Reading a nanobody interface on a bacterial dehydrogenase

The target is a 3-hydroxyacyl-CoA dehydrogenase, NAD binding domain protein, from Corynebacterium; the chain shown may be one domain of it. The binder is a nanobody of 119 residues, and both chains are numbered sequentially. Every structure and every binding effect described here was computed, not measured.

Target sequence: MASSTSAILPSRIAEGNPAADRIVIGHPFTPPALMPVLEVVPGPATSPETVDRALEVYAELGFEPSALKKEIPGFVGNRIQKVIMWEAISLVQQGVIDAKDLDTIVRNSLGLRYAATGPFESNRLGGGPDGIKSIIEHIAGAWDTELVAGVPDMSDLDEVYAQVDAAYGNDEATFEAGTQRRNALLRGFLDVRETH

Starting nanobody: QVQLVESGGGLVQAGGSLRLSCAASGYISDDYIFGWYRQAPGKERELVAGILLFRSGTYYADSVKGRFTISRDNAKNTVYLQMNSLKPEDTAVYYCAAALLDKLTEPYWGQGTQVTVSS

Co-folded model of the target and the binder:
């Protein structure tokens, strides 16, 4: 889980601060020991020199930092994670699929592909030699009218919780086992990625 | 509630060496980043070196690369700065700092230790 669900915006930190031009957020991802990316998030007052300095320091520390051009609640990673999680919950609540089967589809399809290529490169490649415009234009009409994002009922999560608990447990032993498995896979993926 | 105590500062001739220590007490989680900062008279405090506690990773300012080495002893909750080939320009108060990686707002600071390099 993301270590910084505290998505405090740089502008909130900078209020009344005379050093506001030197304030920038470095936002890592869970588990921070393994995840290479760190979001460098400026506020409206943050100088470009401060951003460049942060990128340099974090890169030297061994991260692959990526700068946002401006702050937004949830930054980039958490916003995308929320969209995915909201859709996943909605599909289970609608009875389309159980939680474990949803995870099986995701981790063996788009989730696996996203470890290799981000959403834009994936679609660029999906369009073949003709590029991303080809794929986007081919699917745009159908996706706008037929693929309406689900809205989960956040007041009625008991069935989702029950399915997740049945699949993955809800105690310390299962947490430790799952964490070790996740971290081993992450280390393996990252090791392979360094040679490509 | 982390407390940091620096030691090892002093007076040294140019070309000499010093080793600074930063002993941490209180709770330190795996997410902390430690840094050595320095502030010369009339100048802004600058980051000199940094180290991650939870993975491989060190940082050095260009002015000290090859001369300074940051290291840690997790059993002692202590971070070190080995300073070799010291120059008069390295004269400053050196501060140890610790912050959670995902928070920028309030690093814990030590009280500082003076390093003076005579020519």
């Amino acid at each position: 889980m993301a270590s910084s669900t505290s998505a405090i915006l740089p502008s909130r930190i900078a209020e009344g601060n005379p050093a506001a031009d030197r304030i920038v957020i470095g936002h890592p991802f869970t588990p921070p020991a393994l995840m290479p990316v760190l979001e460098v998030v400026p506020g409206p007052a943050t100088s470009p020199e401060t951003v460049d300095r942060a990128l340099e320091v974090y890169a030297e520390l061994g991260f692959e930092p990526s700068a946002l051009k401006k702050e937004i609640p949830g930054f980039v990673g958490n916003r995308i994670q929320k969209v995915i999680m909201w859709e996943a919950i909605s599909l289970v609540q609608q009875g389309v699929i159980d939680a474990k089967d949803l995870d099986t589809i995701v981790r063996n399809s788009l989730g696996l592909r996203y470890a290799a290529t981000g959403p834009f490169e994936s679609n660029r490649l999906g369009g073949g030699p003709d590029g991303i415009k080809s794929i986007i234009e081919h699917i745009a009409g159908a996706w706008d009218t037929e693929l309406v994002a689900g809205v989960p009922d956040m007041s009625d999560l008991d069935e989702v919780y029950a399915q997740v608990d049945a699949a993955y447990g809800n105690d310390e032993a299962t947490f430790e086992a799952g964490t070790q498995r996740r971290n081993a896979l992450l280390r393996g993926f990252l090791d392979v990625r360094e040679t490509h | 509630q982390v407390q940091l105590v620096e030691s090892g500062g002093g007076l040294v001739q140019a070309g000499g060496s010093l080793r600074l220590s930063c002993a941490a007490s209180g709770y330190i989680s795996d997410d902390y980043i430690f840094g050595w900062y320095r502030q010369a008279p009339g100048k802004e405090r600058e980051l000199v070196a940094g180290i991650l506690l939870f993975r491989s990773g060190t940082y050095y300012a260009d002015s000290v690369k090859g001369r300074f080495t940051i290291s840690r002893d997790n059993a002692k909750n202590t971070v070190y700065l080995q300073m070799n080939s010291l120059k008069p320009e390295d004269t400053a108060v050196y501060y140890c700092a610790a912050a959670l990686l995902d928070k920028l707002t309030e690093p814990y600071w030590g009280q500082g230790t003076q390093v003076t390099v005579s020519s």

The site on the target combined a helix carrying Arg53, Val57, Glu60 and Leu61 with loops that presented Pro28, Pro32, Ala33 and Phe63. It was largely greasy, with charges at its edges and some exposed backbone. In the starting model, the binder's CDR2 did most of the work. Its Leu52 and Phe54 lay against Phe63, its Arg55 hydrogen-bonded to loop backbone, and its Tyr59 hydrogen-bonded to Arg53 while covering Val57, Glu60 and Leu61. From CDR3, Leu101 reached Pro28, Leu38 and Phe63, and Leu104 touched Ile25. In the framework, Glu44 and Lys65 formed salt bridges with the target's Arg22 and Glu60.

Replacements were tried in steps, each on the best design so far, called the parent. A variant became the new parent only if it was predicted to bind better.

The first step was Arg55Ser/Tyr59Phe/Leu101Gln. With these replacements, the binder may well bind the target less avidly, and the starting design remained the parent. Arg55 had hydrogen-bonded to the backbone of the target's Pro32, Met35 and Gly62, and Leu101 had lain in a greasy patch. The model found no reliable placement for the variant, so its new contacts are unknown. Serine is probably too short to replace arginine's reach, but the three effects cannot be separated.

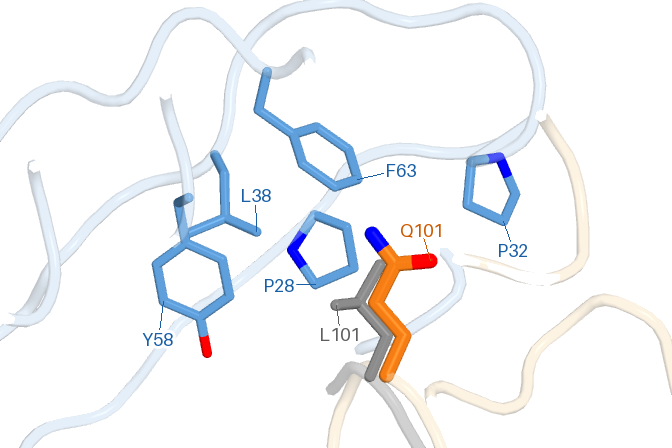
Leu101Gln laid onto the earlier design's pose, near the target's Pro28, Leu38 and Phe63; the old side chain is gray, the new one orange and the target's residues blue. In every panel, a dashed line is a polar contact in that particular model; the discussion ignores those that don't recur across predictions.

The next step was Leu52Asn/Phe54Ala/Leu104Arg. Applied to the parent, this set was predicted to favor binding, and it became the new parent. In CDR2, Asn52 still packed on the target's Leu61 and Phe63 and added a hydrogen bond to the backbone of Leu61. Ala54 kept only Ala33, and Arg104 in CDR3 made no steady contact. The pose shifted, bringing Ile33 of CDR1 onto Phe63. A polar side chain able to pair with exposed backbone may have helped, though the gain belongs to the set.

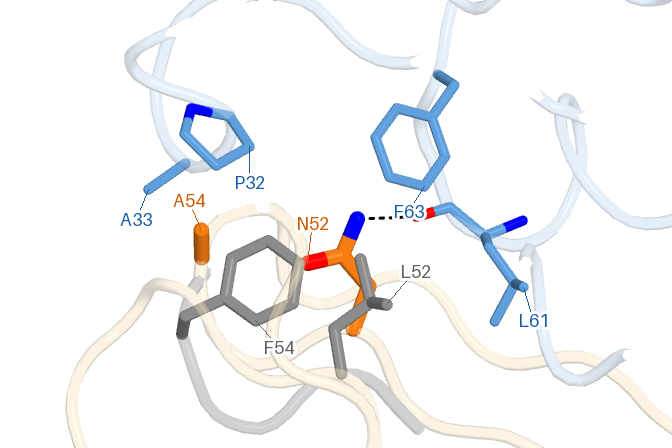
Leu52Asn and Phe54Ala, with the target's Pro32, Ala33, Leu61 and Phe63.

Then came Ile51Leu/Gly57Leu/Thr58Arg, all in CDR2. The variant's affinity for the target was estimated to be far lower than that of the parent, which was kept. Ile51 and Gly57 had only brushed the target around Leu61, while Thr58 had shared a backbone-to-backbone hydrogen bond with Glu60. The variant's interface could not be modelled with confidence. The added bulk at Gly57 was possibly hard to fit so near the target, but the step does not isolate it.

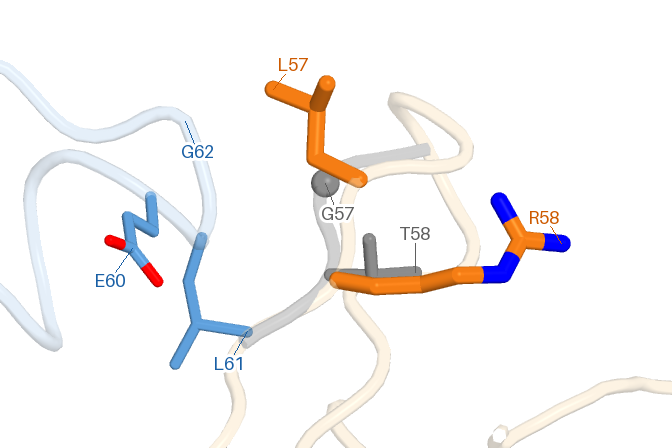
Gly57Leu and Thr58Arg, with the target's Glu60, Leu61 and Gly62.

The following step combined Arg55Lys/Tyr59Pro in CDR2 with Ala97Pro in CDR3. The predicted change in binding was a large decrease, so the parent stayed. Arg55 had hydrogen-bonded to the backbone of four target residues, Pro32 through Met35, and Tyr59 had held Arg53 and covered the helix. Ala97 had no steady contact. No dependable pose emerged for the variant. Proline lacks tyrosine's ring and hydroxyl, a likely loss at 59, but the share of each replacement is unknown.

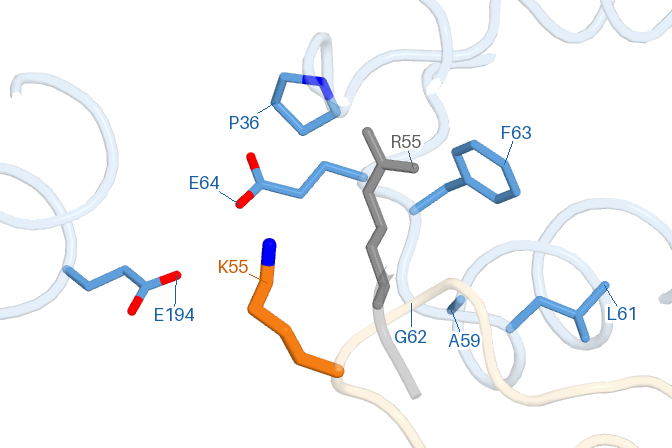
Arg55Lys laid onto the earlier design's pose, near the target's Pro36, Leu61, Gly62 and Phe63.

Asn52Asp was tested alone. Of the two, the parent and the variant, the better binder was predicted to be the parent, by a wide margin, and it was retained. Asn52 had hydrogen-bonded to the backbone of the target's Leu61 and packed on Leu61 and Phe63. The aspartate variant gave no trustworthy pose. The two side chains are almost the same size, so the likeliest culprit is the negative charge that replaced a neutral amide. Here the predicted loss can be assigned to one position.

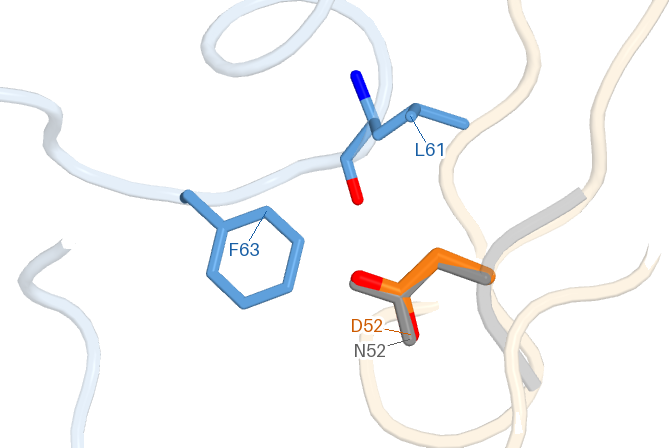
Asn52Asp laid onto the earlier design's pose, beside the target's Leu61 and Phe63.

Next, three CDR3 positions changed together: Ala97Ser/Asp102Thr/Glu106Asp. With them, the binder may well bind the target more avidly, and this variant became the parent. Asp102 had only grazed the target's Pro28 and Pro32; Thr102 packed on Pro32. Ala54 and Arg55 also moved onto Pro32, although Arg55 gave up its hydrogen bonds to the backbone of Leu34 and Met35. Positions 97 and 106 made no steady contact before or after. A small, uncharged side chain plausibly suits the proline better than aspartate, but the three replacements were not separated.

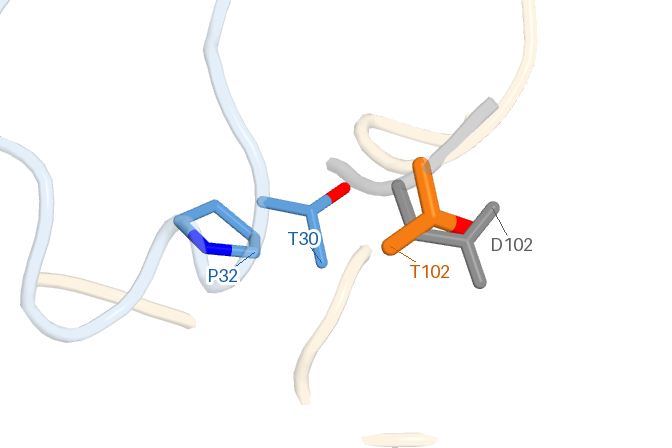
Asp102Thr, with the target's Thr30 and Pro32.

CDR2 was then changed by Ile51Glu/Ala54Ser/Gly57Ile. Applied to the parent, the set was predicted to disfavor binding strongly, and it was not carried forward. Ile51 had lain at the edge of the target's Leu61, Ala54 had packed on Pro32, and Gly57 had skirted Glu60, Leu61 and Gly62. The model could not place the variant reliably. A charged glutamate near greasy Leu61 may have been costly, but any of the three could have contributed.

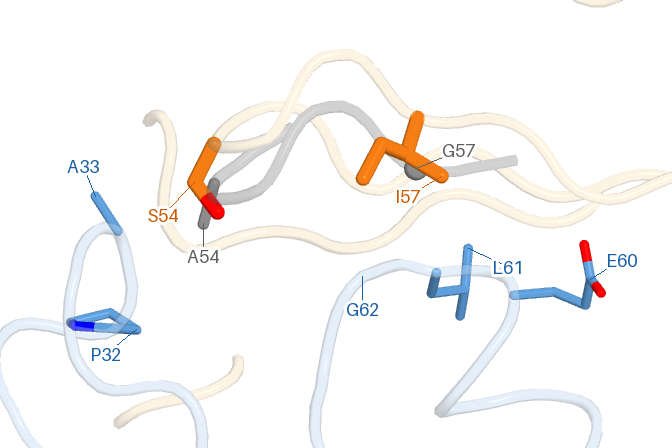
Ala54Ser and Gly57Ile, with the target's Pro32, Ala33, Glu60, Leu61 and Gly62.

One replacement in each CDR followed: Asp31Leu/Asn52Gln/Thr102Ser. The variant's affinity was estimated to be far lower than the parent's, and the parent stayed. Gln52 kept every listed contact of Asn52, including the hydrogen bond to the backbone of the target's Leu61. Around Pro32, however, residues 31, 54, 55 and 102 all lost their packing. Tyr32 gained contacts with Pro28 and Phe63. The thinner cover over Pro32 may explain the result, though no single replacement can be blamed.

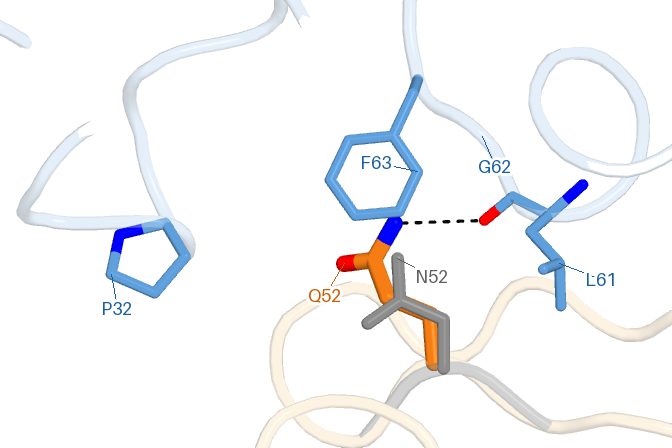
Asn52Gln, with the target's Pro32, Leu61, Gly62 and Phe63.

Asn52Leu/Ala54Phe/Arg104Leu put the starting residues back at three positions. The predicted change in binding was a large decrease, and the parent was kept. By now Arg104 packed on the target's Thr5 and Ile8, while Asn52 and Ala54 held Leu61, Phe63 and Pro32. The variant had no confident placement. Leucine at 52 cannot form the side-chain hydrogen bond that asparagine made, a probable cost, but the step tests the three only as a group.

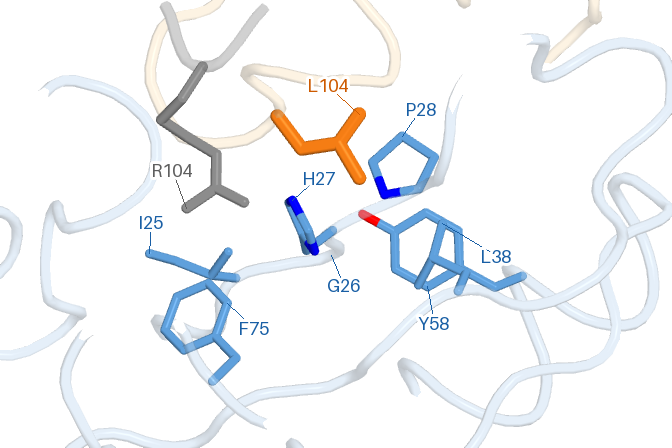
Arg104Leu laid onto the earlier design's pose, near the target's Ile25, His27, Pro28 and Phe75.

Larger aromatic side chains came next, in Asn52Phe/Ala54Phe/Thr102Tyr. Of the parent and this variant, the better binder was predicted to be the parent, again by a wide margin, and it stayed in place. Asn52 had paired with the backbone of the target's Leu61, while Ala54 and Thr102 had both packed on Pro32. Where the new rings would sit could not be settled. Three bulky groups may simply have been too much for a closely packed surface; their separate effects are unknown.

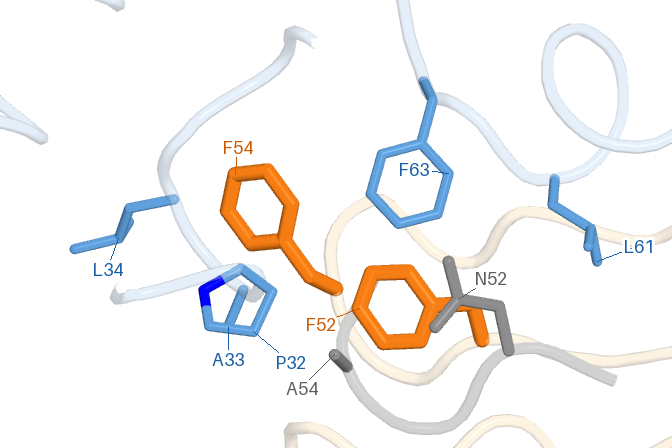
Asn52Phe and Ala54Phe, with the target's Pro32, Ala33, Leu61 and Phe63.

Ser56Gly, in CDR2, was a single replacement. With it, the binder may well bind the target more avidly, and it became the new parent. Neither Ser56 nor Gly56 made a steady contact with the target, and the only listed change was a loss, the packing of framework Leu47 on Val57. The contacts therefore do not explain the predicted gain.

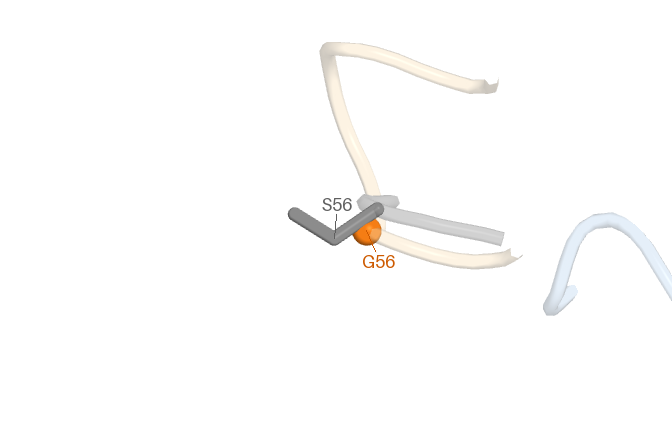
Ser56Gly, with no target residue close enough to be drawn.

The step after that was Asn52Val/Gly57Tyr/Asp106Leu. Applied to the parent, it was predicted to disfavor binding strongly, and the parent remained. Asn52 had held the backbone of the target's Leu61, Gly57 had lain lightly against Glu60, Leu61 and Gly62, and Asp106 had just reached Ser3. The variant's pose was not reliable. Valine cannot replace asparagine's hydrogen bond, and tyrosine is far larger than glycine; either could have mattered.

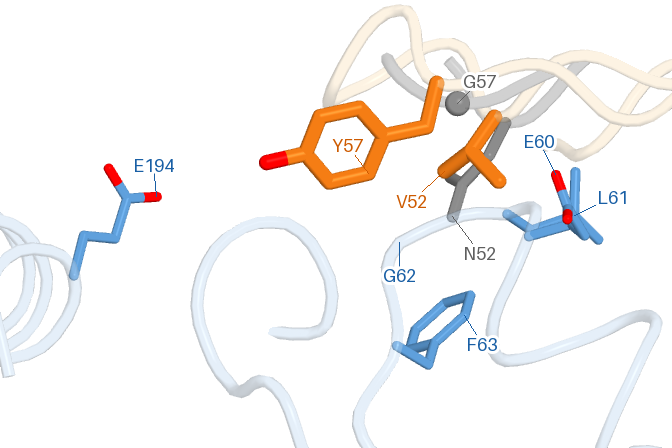
Asn52Val and Gly57Tyr, with the target's Glu60, Leu61, Gly62 and Phe63.

Gly50Ile, also in CDR2, was tested alone. The variant's affinity was estimated to be far lower than the parent's, so the parent was kept. Ile50 did gain packing on the target's Leu61, where Gly50 had made only light contact. But the pose shifted: Ile33 lost Leu61 and Phe63, and Glu44 lost its salt bridge with Arg22. The extra bulk probably pushed better contacts aside, so one added greasy contact was no bargain.

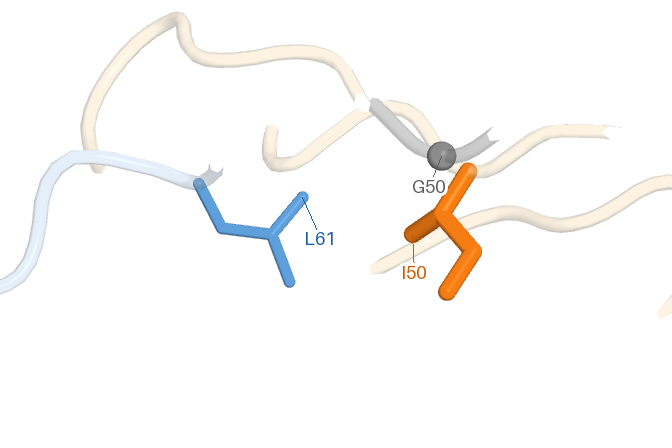
Gly50Ile, with the target's Leu61.

Arg104His, in CDR3, was another single replacement. The predicted change in binding was essentially none, and the parent was retained. Arg104 had packed on the target's Thr5 and Ser6; His104 only skimmed His27. Losing those contacts cost little in the prediction, which suggests that they contributed little.

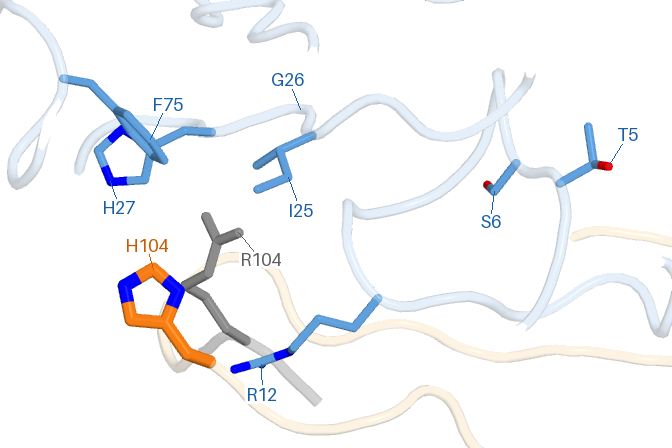
Arg104His, with the target's Thr5, Ser6, His27 and Phe75.

Thr58Val/Tyr59Asp in CDR2 was joined by Thr105Asn in CDR3. Of the two, the parent and the variant, the better binder was predicted to be the parent, by far, and it was kept. Tyr59 had hydrogen-bonded to the target's Arg53 and packed on Val57, Glu60 and Leu61. Thr58 had made light contact, and Thr105 none that was steady. The variant could not be posed with confidence. Aspartate lacks the aromatic ring that covered the helix, a likely loss, though the other two replacements may have added to it.

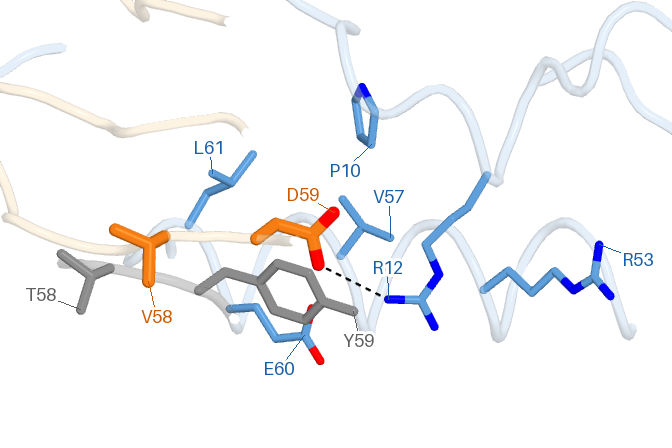
Thr58Val and Tyr59Asp, with the target's Arg53, Val57, Glu60 and Leu61.

The last step was Ile33Tyr/Arg55Ser/Tyr59Ser. With these replacements, the binder may well bind the target much less avidly, and the parent stood. Ile33 had packed on the target's Leu61 and Phe63, Arg55 had hydrogen-bonded to the backbone of Pro32, Ala33 and Gly62, and Tyr59 had held the helix. No firm pose was found. Two long side chains became short serines, which probably could not span the same contacts, but the step does not divide the loss.

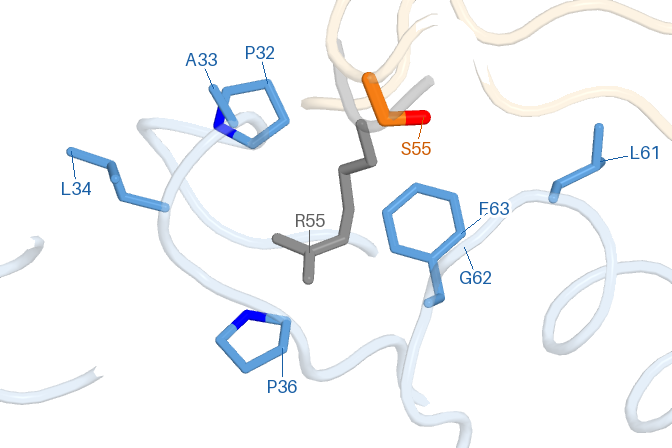
Arg55Ser laid onto the earlier design's pose, near the target's Pro32, Ala33, Gly62 and Phe63.

The overall best was therefore the parent set by Ser56Gly. It was predicted to bind far better than the starting design, with moderate confidence in its modelled interface.

Final nanobody: QVQLVESGGGLVQAGGSLRLSCAASGYISDDYIFGWYRQAPGKERELVAGINLARGGTYYADSVKGRFTISRDNAKNTVYLQMNSLKPEDTAVYYCSAALLTKRTDPYWGQGTQVTVSS

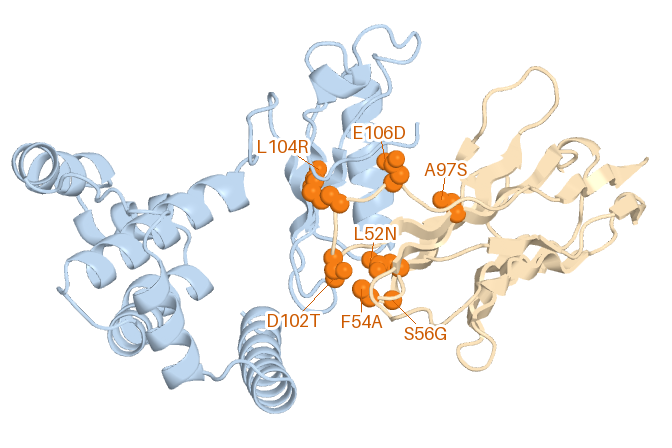
The whole final complex, with the target pale blue, the binder pale orange and the side chains that differ from the start as orange spheres.

What does this target want from a binder? The predictions favor a CDR2 that combines hydrogen bonding with close packing. At 52, they favor asparagine, which pairs with the backbone of the target's Leu61. Aspartate was clearly unfavorable when tested alone; leucine, phenylalanine, valine and glutamine fared badly only in company. At 55, a long arginine reaches the loop backbone around Pro32 and Gly62, and at 59 a tyrosine serves both Arg53 and the helix surface. Every set that altered either residue was predicted to be worse, but neither was tested alone.

Near Pro32, small side chains are favored: alanine at 54 and threonine at 102, again with the doubt that comes from grouped replacements. Ile33 and Leu101 supply greasy contact with Phe63. Glycine is clearly preferred over isoleucine at 50, and bulk at 57 is best avoided, though it was tried only in sets. Glycine at 56 is favored for reasons the contacts do not show, while 104 tolerates arginine or histidine. The broader lesson is to judge a replacement by the whole pose it leaves behind, not by the one contact it adds.